# Nanobody variants against a Demequina helix-turn-helix regulator

The target was a helix-turn-helix transcriptional regulator from Demequina.

Target sequence: MPPRRTRPRDLGSDWPDRVVDDPAGEVARRIAVALRTATAGLSLRQVAEATGVNYTTVRDVLLGNTFGDSITISRLEIGLGVALWPADFTAAAARRRGVADDAEAP

Starting nanobody, numbered sequentially along its chain: QLQLVESGGGLVQAGGSLRLSCTASGSSDLMGWFRQGPGKEREFVAVINVRSGDTYYVDSVKGRFTISRDNAKNTLYLQMNSLKSEDTAVYYCAAQRFYLDFDWDYWGKGTRVTVSS

Predicted structure:
């Protein structure tokens, strides 16, 4: 029973059009959406040249075939001059999952 | 079938402003502006992701042009400020209905912008 590597697209359906219930999958979807917008005027080869990220990796992030690691995301952001990480989403998701408003201490 | 209709082009002096509009007959994932200057190939200007509101611009127009969208009217705008003679072109509204196709399949007929010195 070896574990299969779960792809972001496998955590939901209709990639990337449909919101993914799994927060990690939704982060990956939002990164893909932002990346596609930032690259709308470029070919994948031009993106690779601008960022230093292999074009196959760029395509796999866009298609939801891989979770981009921190080095990949940072290179994309720096090379394209855009923010890709969905900070507002992750902050909001953390509040929904990690905060219990009990009678205990704050 | 998605139809795009541009308006707002015209003659303007360098340093001036124009606002282009594009009304879409249906929904799409990306909407953008392209332009084609005399003797040049069509080039990307700006894009907005309809759902997220994220925008991206070609370097030559950053800080001068603003793309925006009125969701209720299904209308795309390009506010062009500090116009230069090199901005002279036919401006095309374009849309990509399906995000992963990477092809811009829907185009308006264009609106001419002429920037005089």
């Amino acid at each position: 029973m070896p574990p299969r590597r779960t792809r972001p697209r496998d955590l939901g359906s209709d990639w990337p059009d449909r919101v993914v219930d799994d927060p990690a999958g939704e982060v990956a979807r939002r990164i893909a959406v932002a990346l596609r917008t930032a690259t709308a005027g470029l070919s994948l080869r031009q993106v690779a040249e601008a960022t230093g990220v292999n074009y196959t990796t760029v395509r796999d992030v866009l298609l939801g075939n891989t979770f981009g690691d921190s080095i990949t995301i940072s290179r994309l952001e720096i090379g394209l001059g855009v923010a890709l990480w969905p900070a507002d989403f992750t902050a909001a998701a953390a509040r929904r999952r990690g905060v219990a408003d009990d009678a205990e201490a704050p | 079938q998605l139809q795009l209709v541009e308006s707002g082009g015209g003659l303007v002096q360098a340093g001036g402003s124009l606002r282009l509009s594009c009304t879409a007959s249906g929904s799409s994932d990306l909407m953008g502006w392209f332009r084609q200057g005399p003797g040049k190939e069509r080039e990307f200007v700006a894009v907005i992701n309809v759902r997220s509101g994220d925008t991206y611009y070609v370097d030559s127009v950053k800080g001068r042009f603003t793309i925006s969208r009125d969701n209720a009217k299904n209308t795309l705008y390009l506010q062009m400020n500090s116009l230069k003679s090199e901005d002279t072109a036919v401006y095309y509204c374009a849309a990509q209905r399906f995000y992963l196709d990477f092809d811009w399949d829907y185009w308006g007929k264009g609106t001419r912008v002429t920037v005089s010195s």

All structures and binding outcomes here were predicted by computation, and none was measured.

1. The double change S52R and F102L was predicted to destabilize the complex relative to the starting nanobody, which remained the baseline. The binder's Phe102 had rested against target Arg36 and Leu62, while its Ser52 only grazed target Val33. Leucine offers less surface than a phenyl ring, and arginine adds bulk and charge where serine had little of the one and none of the other. Either could have mattered, but the mutant could not be placed reliably on the target, so its contacts were unknown.

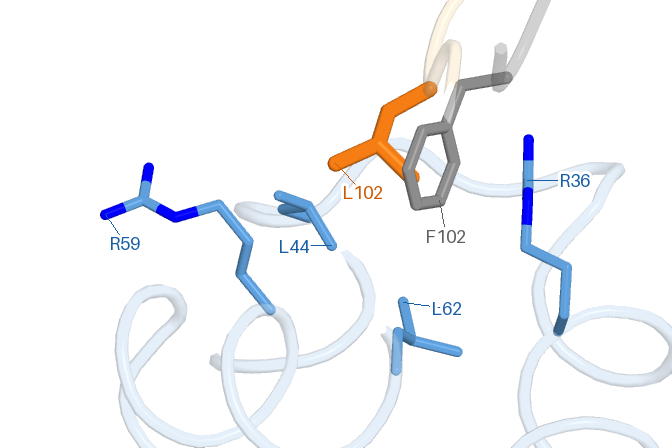
The F102L change, with the old side chain in gray, the new one in orange, and target Arg36, Leu44, Arg59 and Leu62 in blue. In every panel, a dashed line is a polar contact in that particular model; the text goes by what most predictions agree on, which may be fewer bonds.

2. L100Y underperformed the baseline in silico. The binder's Leu100 had made a hydrophobic contact with target Leu63. Tyrosine is longer, flatter and more polar, and may have fitted poorly in this version of the interface, although no dependable model of the mutant complex was available to show how.

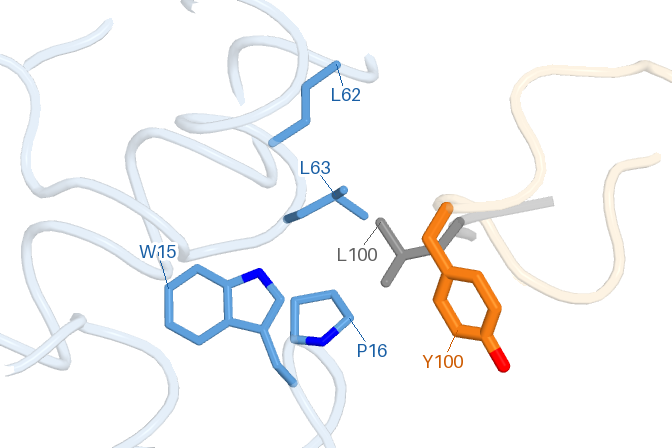
L100Y beside target Trp15, Pro16, Leu62 and Leu63.

3. F102V was predicted to destabilize the complex and was dropped. Valine is short and branches close to the backbone, so it probably could not reach across target Arg36 and Leu62 as the phenylalanine ring had. With the mutant's binding geometry unresolved, the safest lesson was that hydrophobic character alone did not make a good substitute.

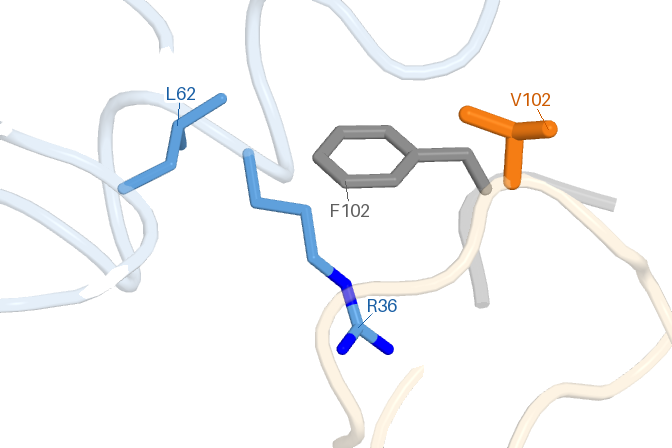
F102V with target Arg36 and Leu62.

4. Combining L100I with F102E also gave a mutant that underperformed in silico. Isoleucine reshaped the side chain that had met target Leu63, and glutamate put a charge where a ring had lain against target Arg36 and Leu62. An acid might be expected to pair with that arginine, but no trustworthy arrangement emerged to support the idea. The loss could not be assigned to either change alone.

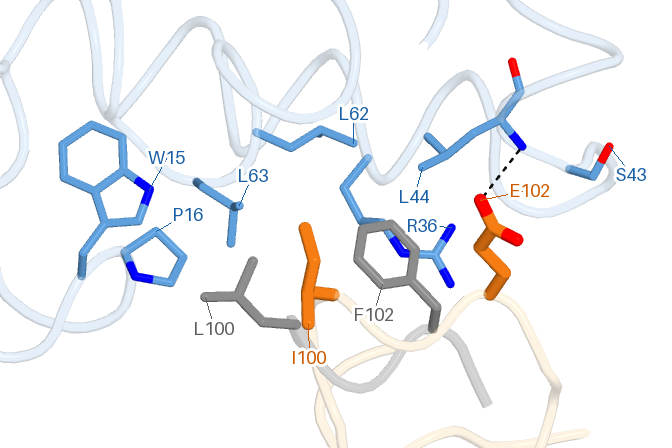
F102E and L100I among target residues including Trp15, Arg36, Leu62 and Leu63.

5. Y99D together with F102E left the predicted stability about the same, and the baseline stayed in place. The binder's Tyr99 had leaned on target Pro16 and Arg36 and used its backbone to hydrogen bond to Arg36. Asp99 kept only the backbone bond, while Glu102 made no consistent contact with the target. Two aromatic side chains were thus lost at no evident cost, which the contacts did not explain.

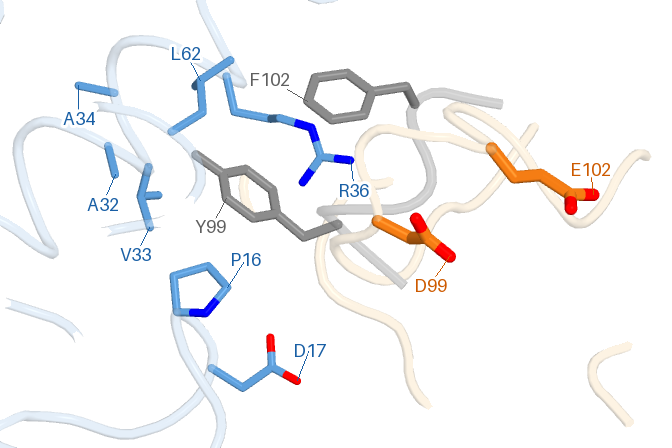
F102E and Y99D near target residues including Pro16, Asp17, Arg36 and Leu62.

6. With R51W, the complex was predicted to be less stable. The binder's Arg51 had lain against target Asp17 and formed a salt bridge with it. Tryptophan is large but carries no positive charge, so loss of the ion pair was a likely cause. Where the mutant would sit on the target remained uncertain.

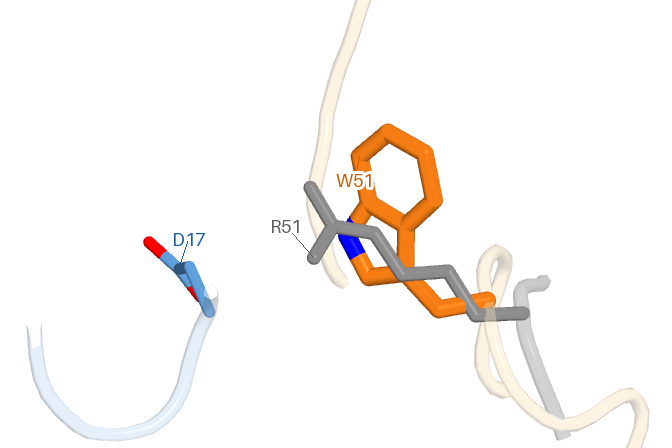
R51W next to target Asp17.

7. The pair L30D and F102Y underperformed the baseline in silico. Both original binder residues had touched target Arg36, with Phe102 also reaching target Leu62. The changes made that patch more polar, swapping a leucine for a short acid and adding a hydroxyl to the ring. Burying such groups is costly unless they find partners, but the mutant yielded no clear bound structure, and the two effects could not be separated.

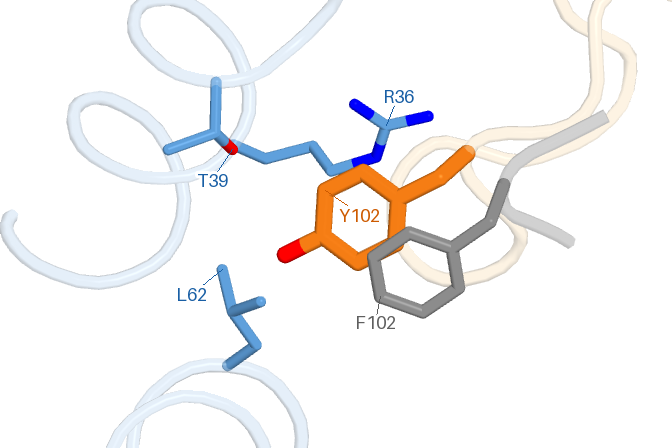
F102Y overlaid on the baseline's pose, with target Arg36, Thr39 and Leu62.

8. L30H was predicted to stabilize the complex greatly, and this mutant became the baseline. Leu30 of the binder had contacted only target Arg36. His30 kept that contact, extended it to target Thr37 and formed a hydrogen bond with the threonine. Histidine combines a flat surface with nitrogens that can donate or accept hydrogen bonds, which plausibly suited a helix presenting an arginine beside a hydroxyl group. Elsewhere, the binder's Tyr56 gained a hydrogen bond to the backbone of target Leu80, suggesting that the benefit spread beyond the changed residue.

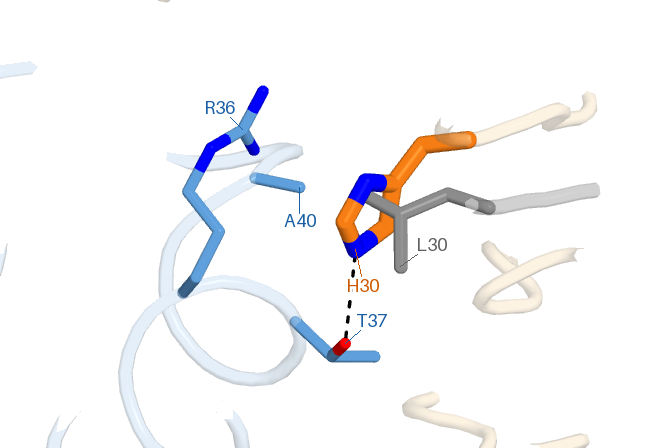
L30H alongside target Arg36, Thr37 and Ala40.

9. Y56P fell far below the new baseline in silico. The binder's Tyr56 had nestled against target Ala38, Leu80 and Val82, in addition to its hydrogen bond with the Leu80 backbone. Proline has neither the reach to cover that nonpolar patch nor a hydrogen bond donor, and it restricts the binder's own backbone. Any of these could have explained why no convincing complex was obtained.

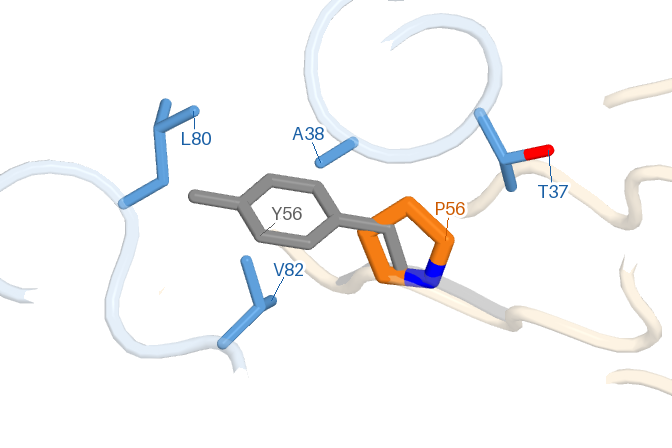
Y56P superimposed on the baseline's pose, near target Thr37, Ala38, Leu80 and Val82.

10. R51I was predicted to destabilize the complex severely. Isoleucine could not replace the salt bridge from the binder's Arg51 to target Asp17, and the mutant's placement was unreliable. Both an aromatic and an aliphatic replacement had now lost ground, pointing to the positive charge as the useful feature at this position.

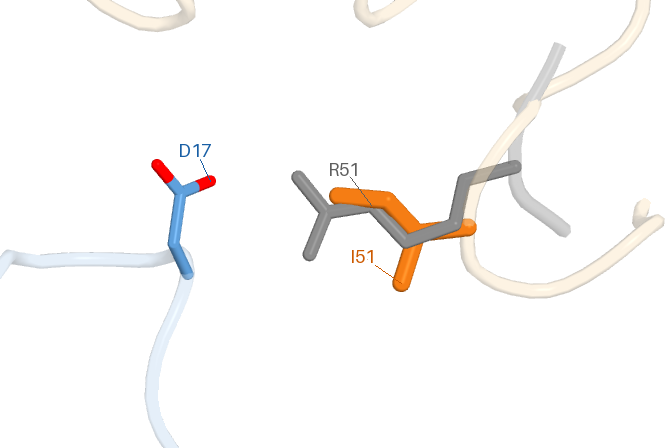
R51I shown with target Asp17.

11. W104L underperformed by a wide margin in silico. Trp104 of the binder had covered target Ala40 and hydrogen bonded to its backbone. An alanine leaves the neighboring main chain accessible, and tryptophan can exploit this with a broad ring and an NH donor. Leucine retained the hydrophobicity but neither of those features, a likely reason that the mutant had no well-defined position on the target.

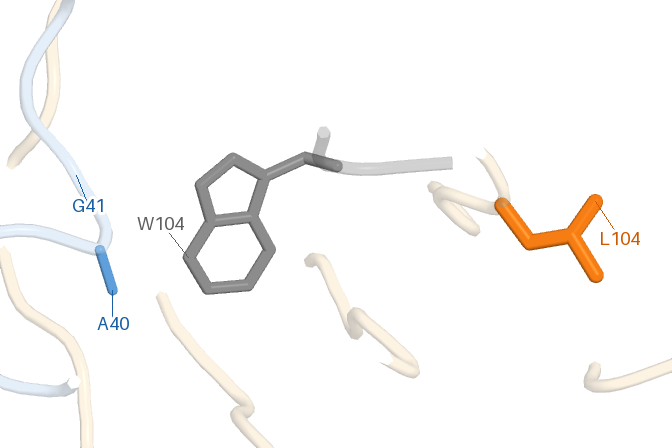
W104L laid onto the baseline's pose, beside target Ala40 and Gly41.

12. Making Y56W and W104S together was predicted to destabilize the complex sharply. On the binder, Trp56 remained aromatic but lacked the hydroxyl and shape of the tyrosine that had met target Ala38, Leu80 and Val82. Ser104 removed the ring that had covered target Ala40. The new contacts could not be established, and because replacing Trp104 alone had already been costly, this mutant said little about whether position 56 could accept tryptophan.

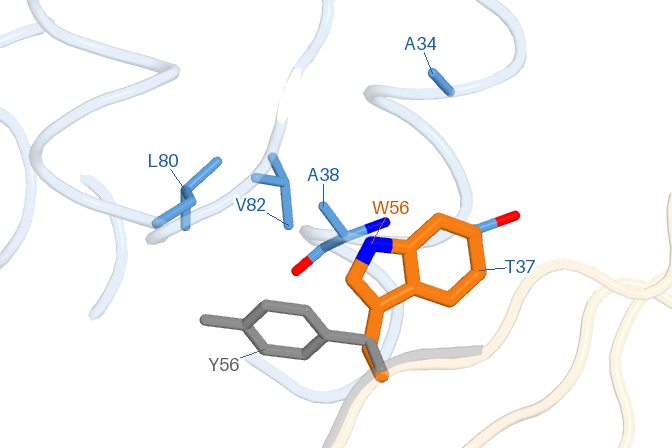
Y56W overlaid on the baseline's pose, with target Ala34, Thr37, Ala38, Leu80 and Val82.

13. H30S greatly underperformed in silico, so the baseline kept its histidine. The binder's His30 had lain across target Arg36 and Thr37 and hydrogen bonded to the latter. Serine can form hydrogen bonds too, but it was probably too short to reach the same partner or supply comparable surface. No reliable binding mode was found for it.

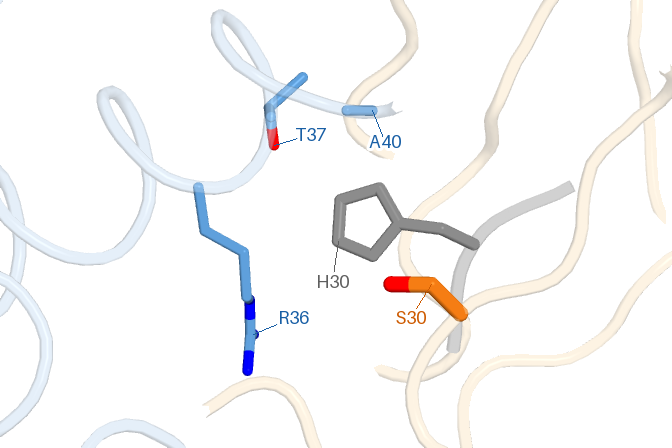
H30S near target Arg36, Thr37 and Ala40.

14. D29Y outperformed the baseline in silico and was carried forward. The binder's Asp29 had only brushed target Arg36, and Tyr29 made similarly light contact over a wider area, taking in target Pro16, Val33 and Arg36. The binder's Phe102 also picked up a contact with target Leu44. In the starting model, Asp29 had been close to the like charge of target Asp17, so removing the acid may have helped, although the glancing contacts did not settle the cause.

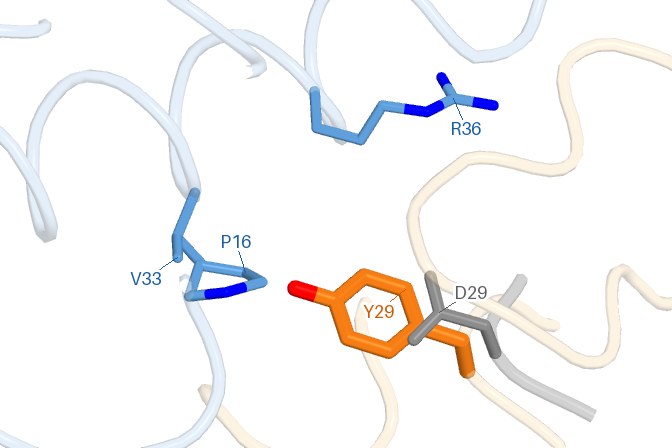
D29Y with target Pro16, Val33 and Arg36.

15. S52T combined with L100Y was predicted to stabilize the complex, and both changes entered the baseline. The binder's Thr52 skimmed target Val33 much as serine had. Its Tyr100 preserved the contact with target Leu63 and added a hydrogen bond to the backbone of target Trp15, while its Phe102 lost the contact with target Leu44. The new bond was an appealing explanation, but L100Y alone had underperformed in mutant 2. Its value may have depended on Thr52 or on the binder's newly acquired His30 and Tyr29, so the credit belonged to the pair in this setting.

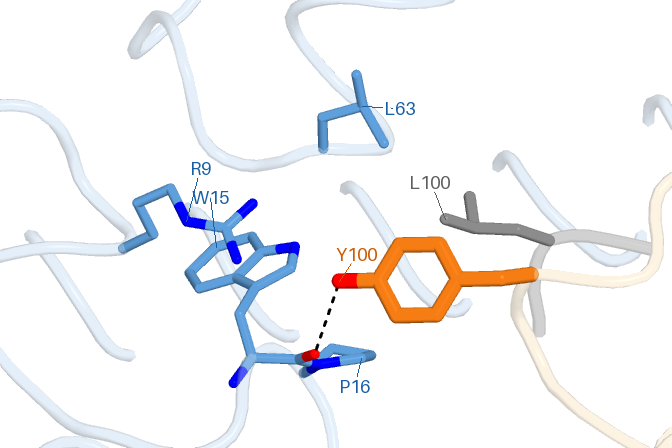
L100Y beside target Arg9, Trp15, Pro16 and Leu63.

16. Y99D was predicted to destabilize the complex strongly. By now the binder's Tyr99 lay against target Pro16, Val33, Arg36 and Leu62 and hydrogen bonded to the Leu62 backbone. Asp99 retained the bond from its own backbone to target Arg36, but gave up the other contacts and sat against target Asp17, bringing like charges together. The neighboring binder residue Tyr100 also lost its hold on target Trp15 and Leu63. The same change had been tolerated alongside F102E in mutant 5, perhaps because the tyrosine was less engaged there and the aspartate showed no close approach to Asp17.

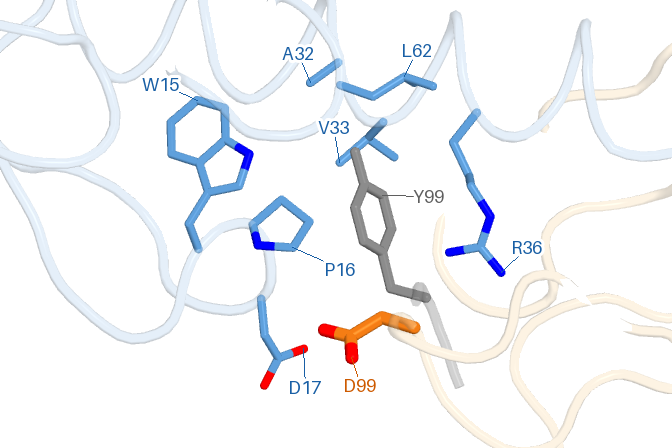
Y99D among target residues including Pro16, Asp17, Val33, Arg36 and Leu62.

17. H30F underperformed in silico and was not kept. Phenylalanine touched the same target residues as histidine, namely Arg36, Thr37 and Ala40, but could not hydrogen bond to Thr37. New hydrogen bonds appeared from binder Tyr29 to target Asp17 and from binder Tyr99 to the backbone of target Ala32, yet they did not make up the difference. Taken with the leucine and serine variants, this suggested that position 30 did best with both a ring and a polar group.

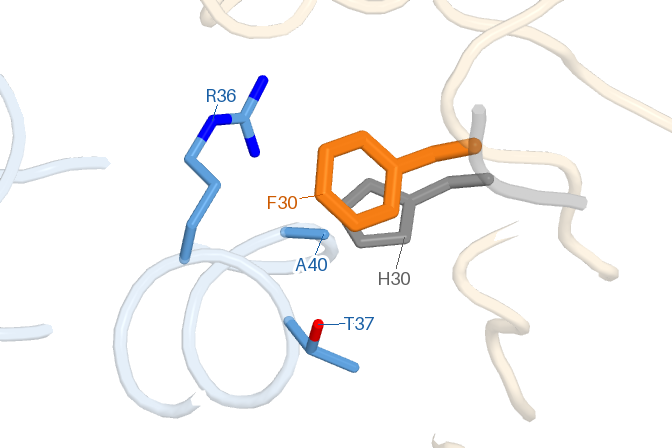
H30F alongside target Arg36, Thr37 and Ala40.

18. W104N brought a large predicted loss of stability, leaving the baseline unchanged. Asparagine has an NH donor, but much less reach and surface than the tryptophan that had covered target Ala40 and bonded to its backbone. The mutant could not be positioned with confidence. Since leucine had also fared poorly, neither a smaller polar side chain nor a smaller nonpolar one seemed able to stand in for the indole.

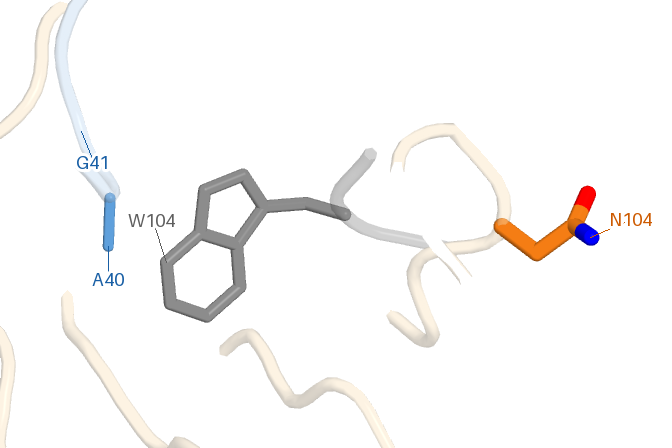
W104N superimposed on the baseline's pose, next to target Ala40 and Gly41.

The best design overall was mutant 15, which carried D29Y, L30H, S52T and L100Y. It far outperformed the starting nanobody in silico, and its interface was predicted with confidence.

Final sequence: QLQLVESGGGLVQAGGSLRLSCTASGSSYHMGWFRQGPGKEREFVAVINVRTGDTYYVDSVKGRFTISRDNAKNTLYLQMNSLKSEDTAVYYCAAQRFYYDFDWDYWGKGTRVTVSS

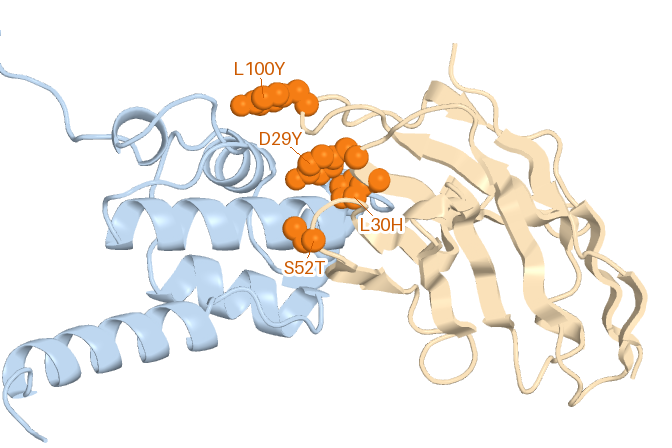
The whole final complex, with the target in pale blue, the binder in pale orange and the side chains that differ from the start as orange spheres.

The predictions favored a binder built around the target's helical stretch from Arg36 to Ala40. Histidine was the best residue tried at binder position 30, lying along this stretch and hydrogen bonding to target Thr37, which binder Val47, Asn49 and Asp54 also touched. Target Arg36 formed hydrogen bonds with binder Gln96 and the backbones of binder Tyr99 and Asp101, with the ring of binder Phe102 alongside.

Around that center, the models favored aromatic side chains that covered nonpolar surface while bonding to the target's backbone: binder Tyr56 to target Leu80, Tyr99 to target Leu62 and Trp104 to target Ala40. Binder Tyr100 bonded likewise to target Trp15, but was favored only in the later design that also had Thr52. Near target Asp17, the preference was for a positive arginine at binder position 51 and a neutral tyrosine over aspartate at position 29.

The predictions argued against hydrophobic replacements for binder Arg51, proline at position 56, smaller side chains at 104, and an acid at 99 once the tyrosine there was fully engaged. Replacing binder Phe102 never produced a gain, though one double mutant tolerated it. At binder positions 30 and 104 especially, they favored a side chain that could both pack and hydrogen bond over one suited mainly to just one of those jobs.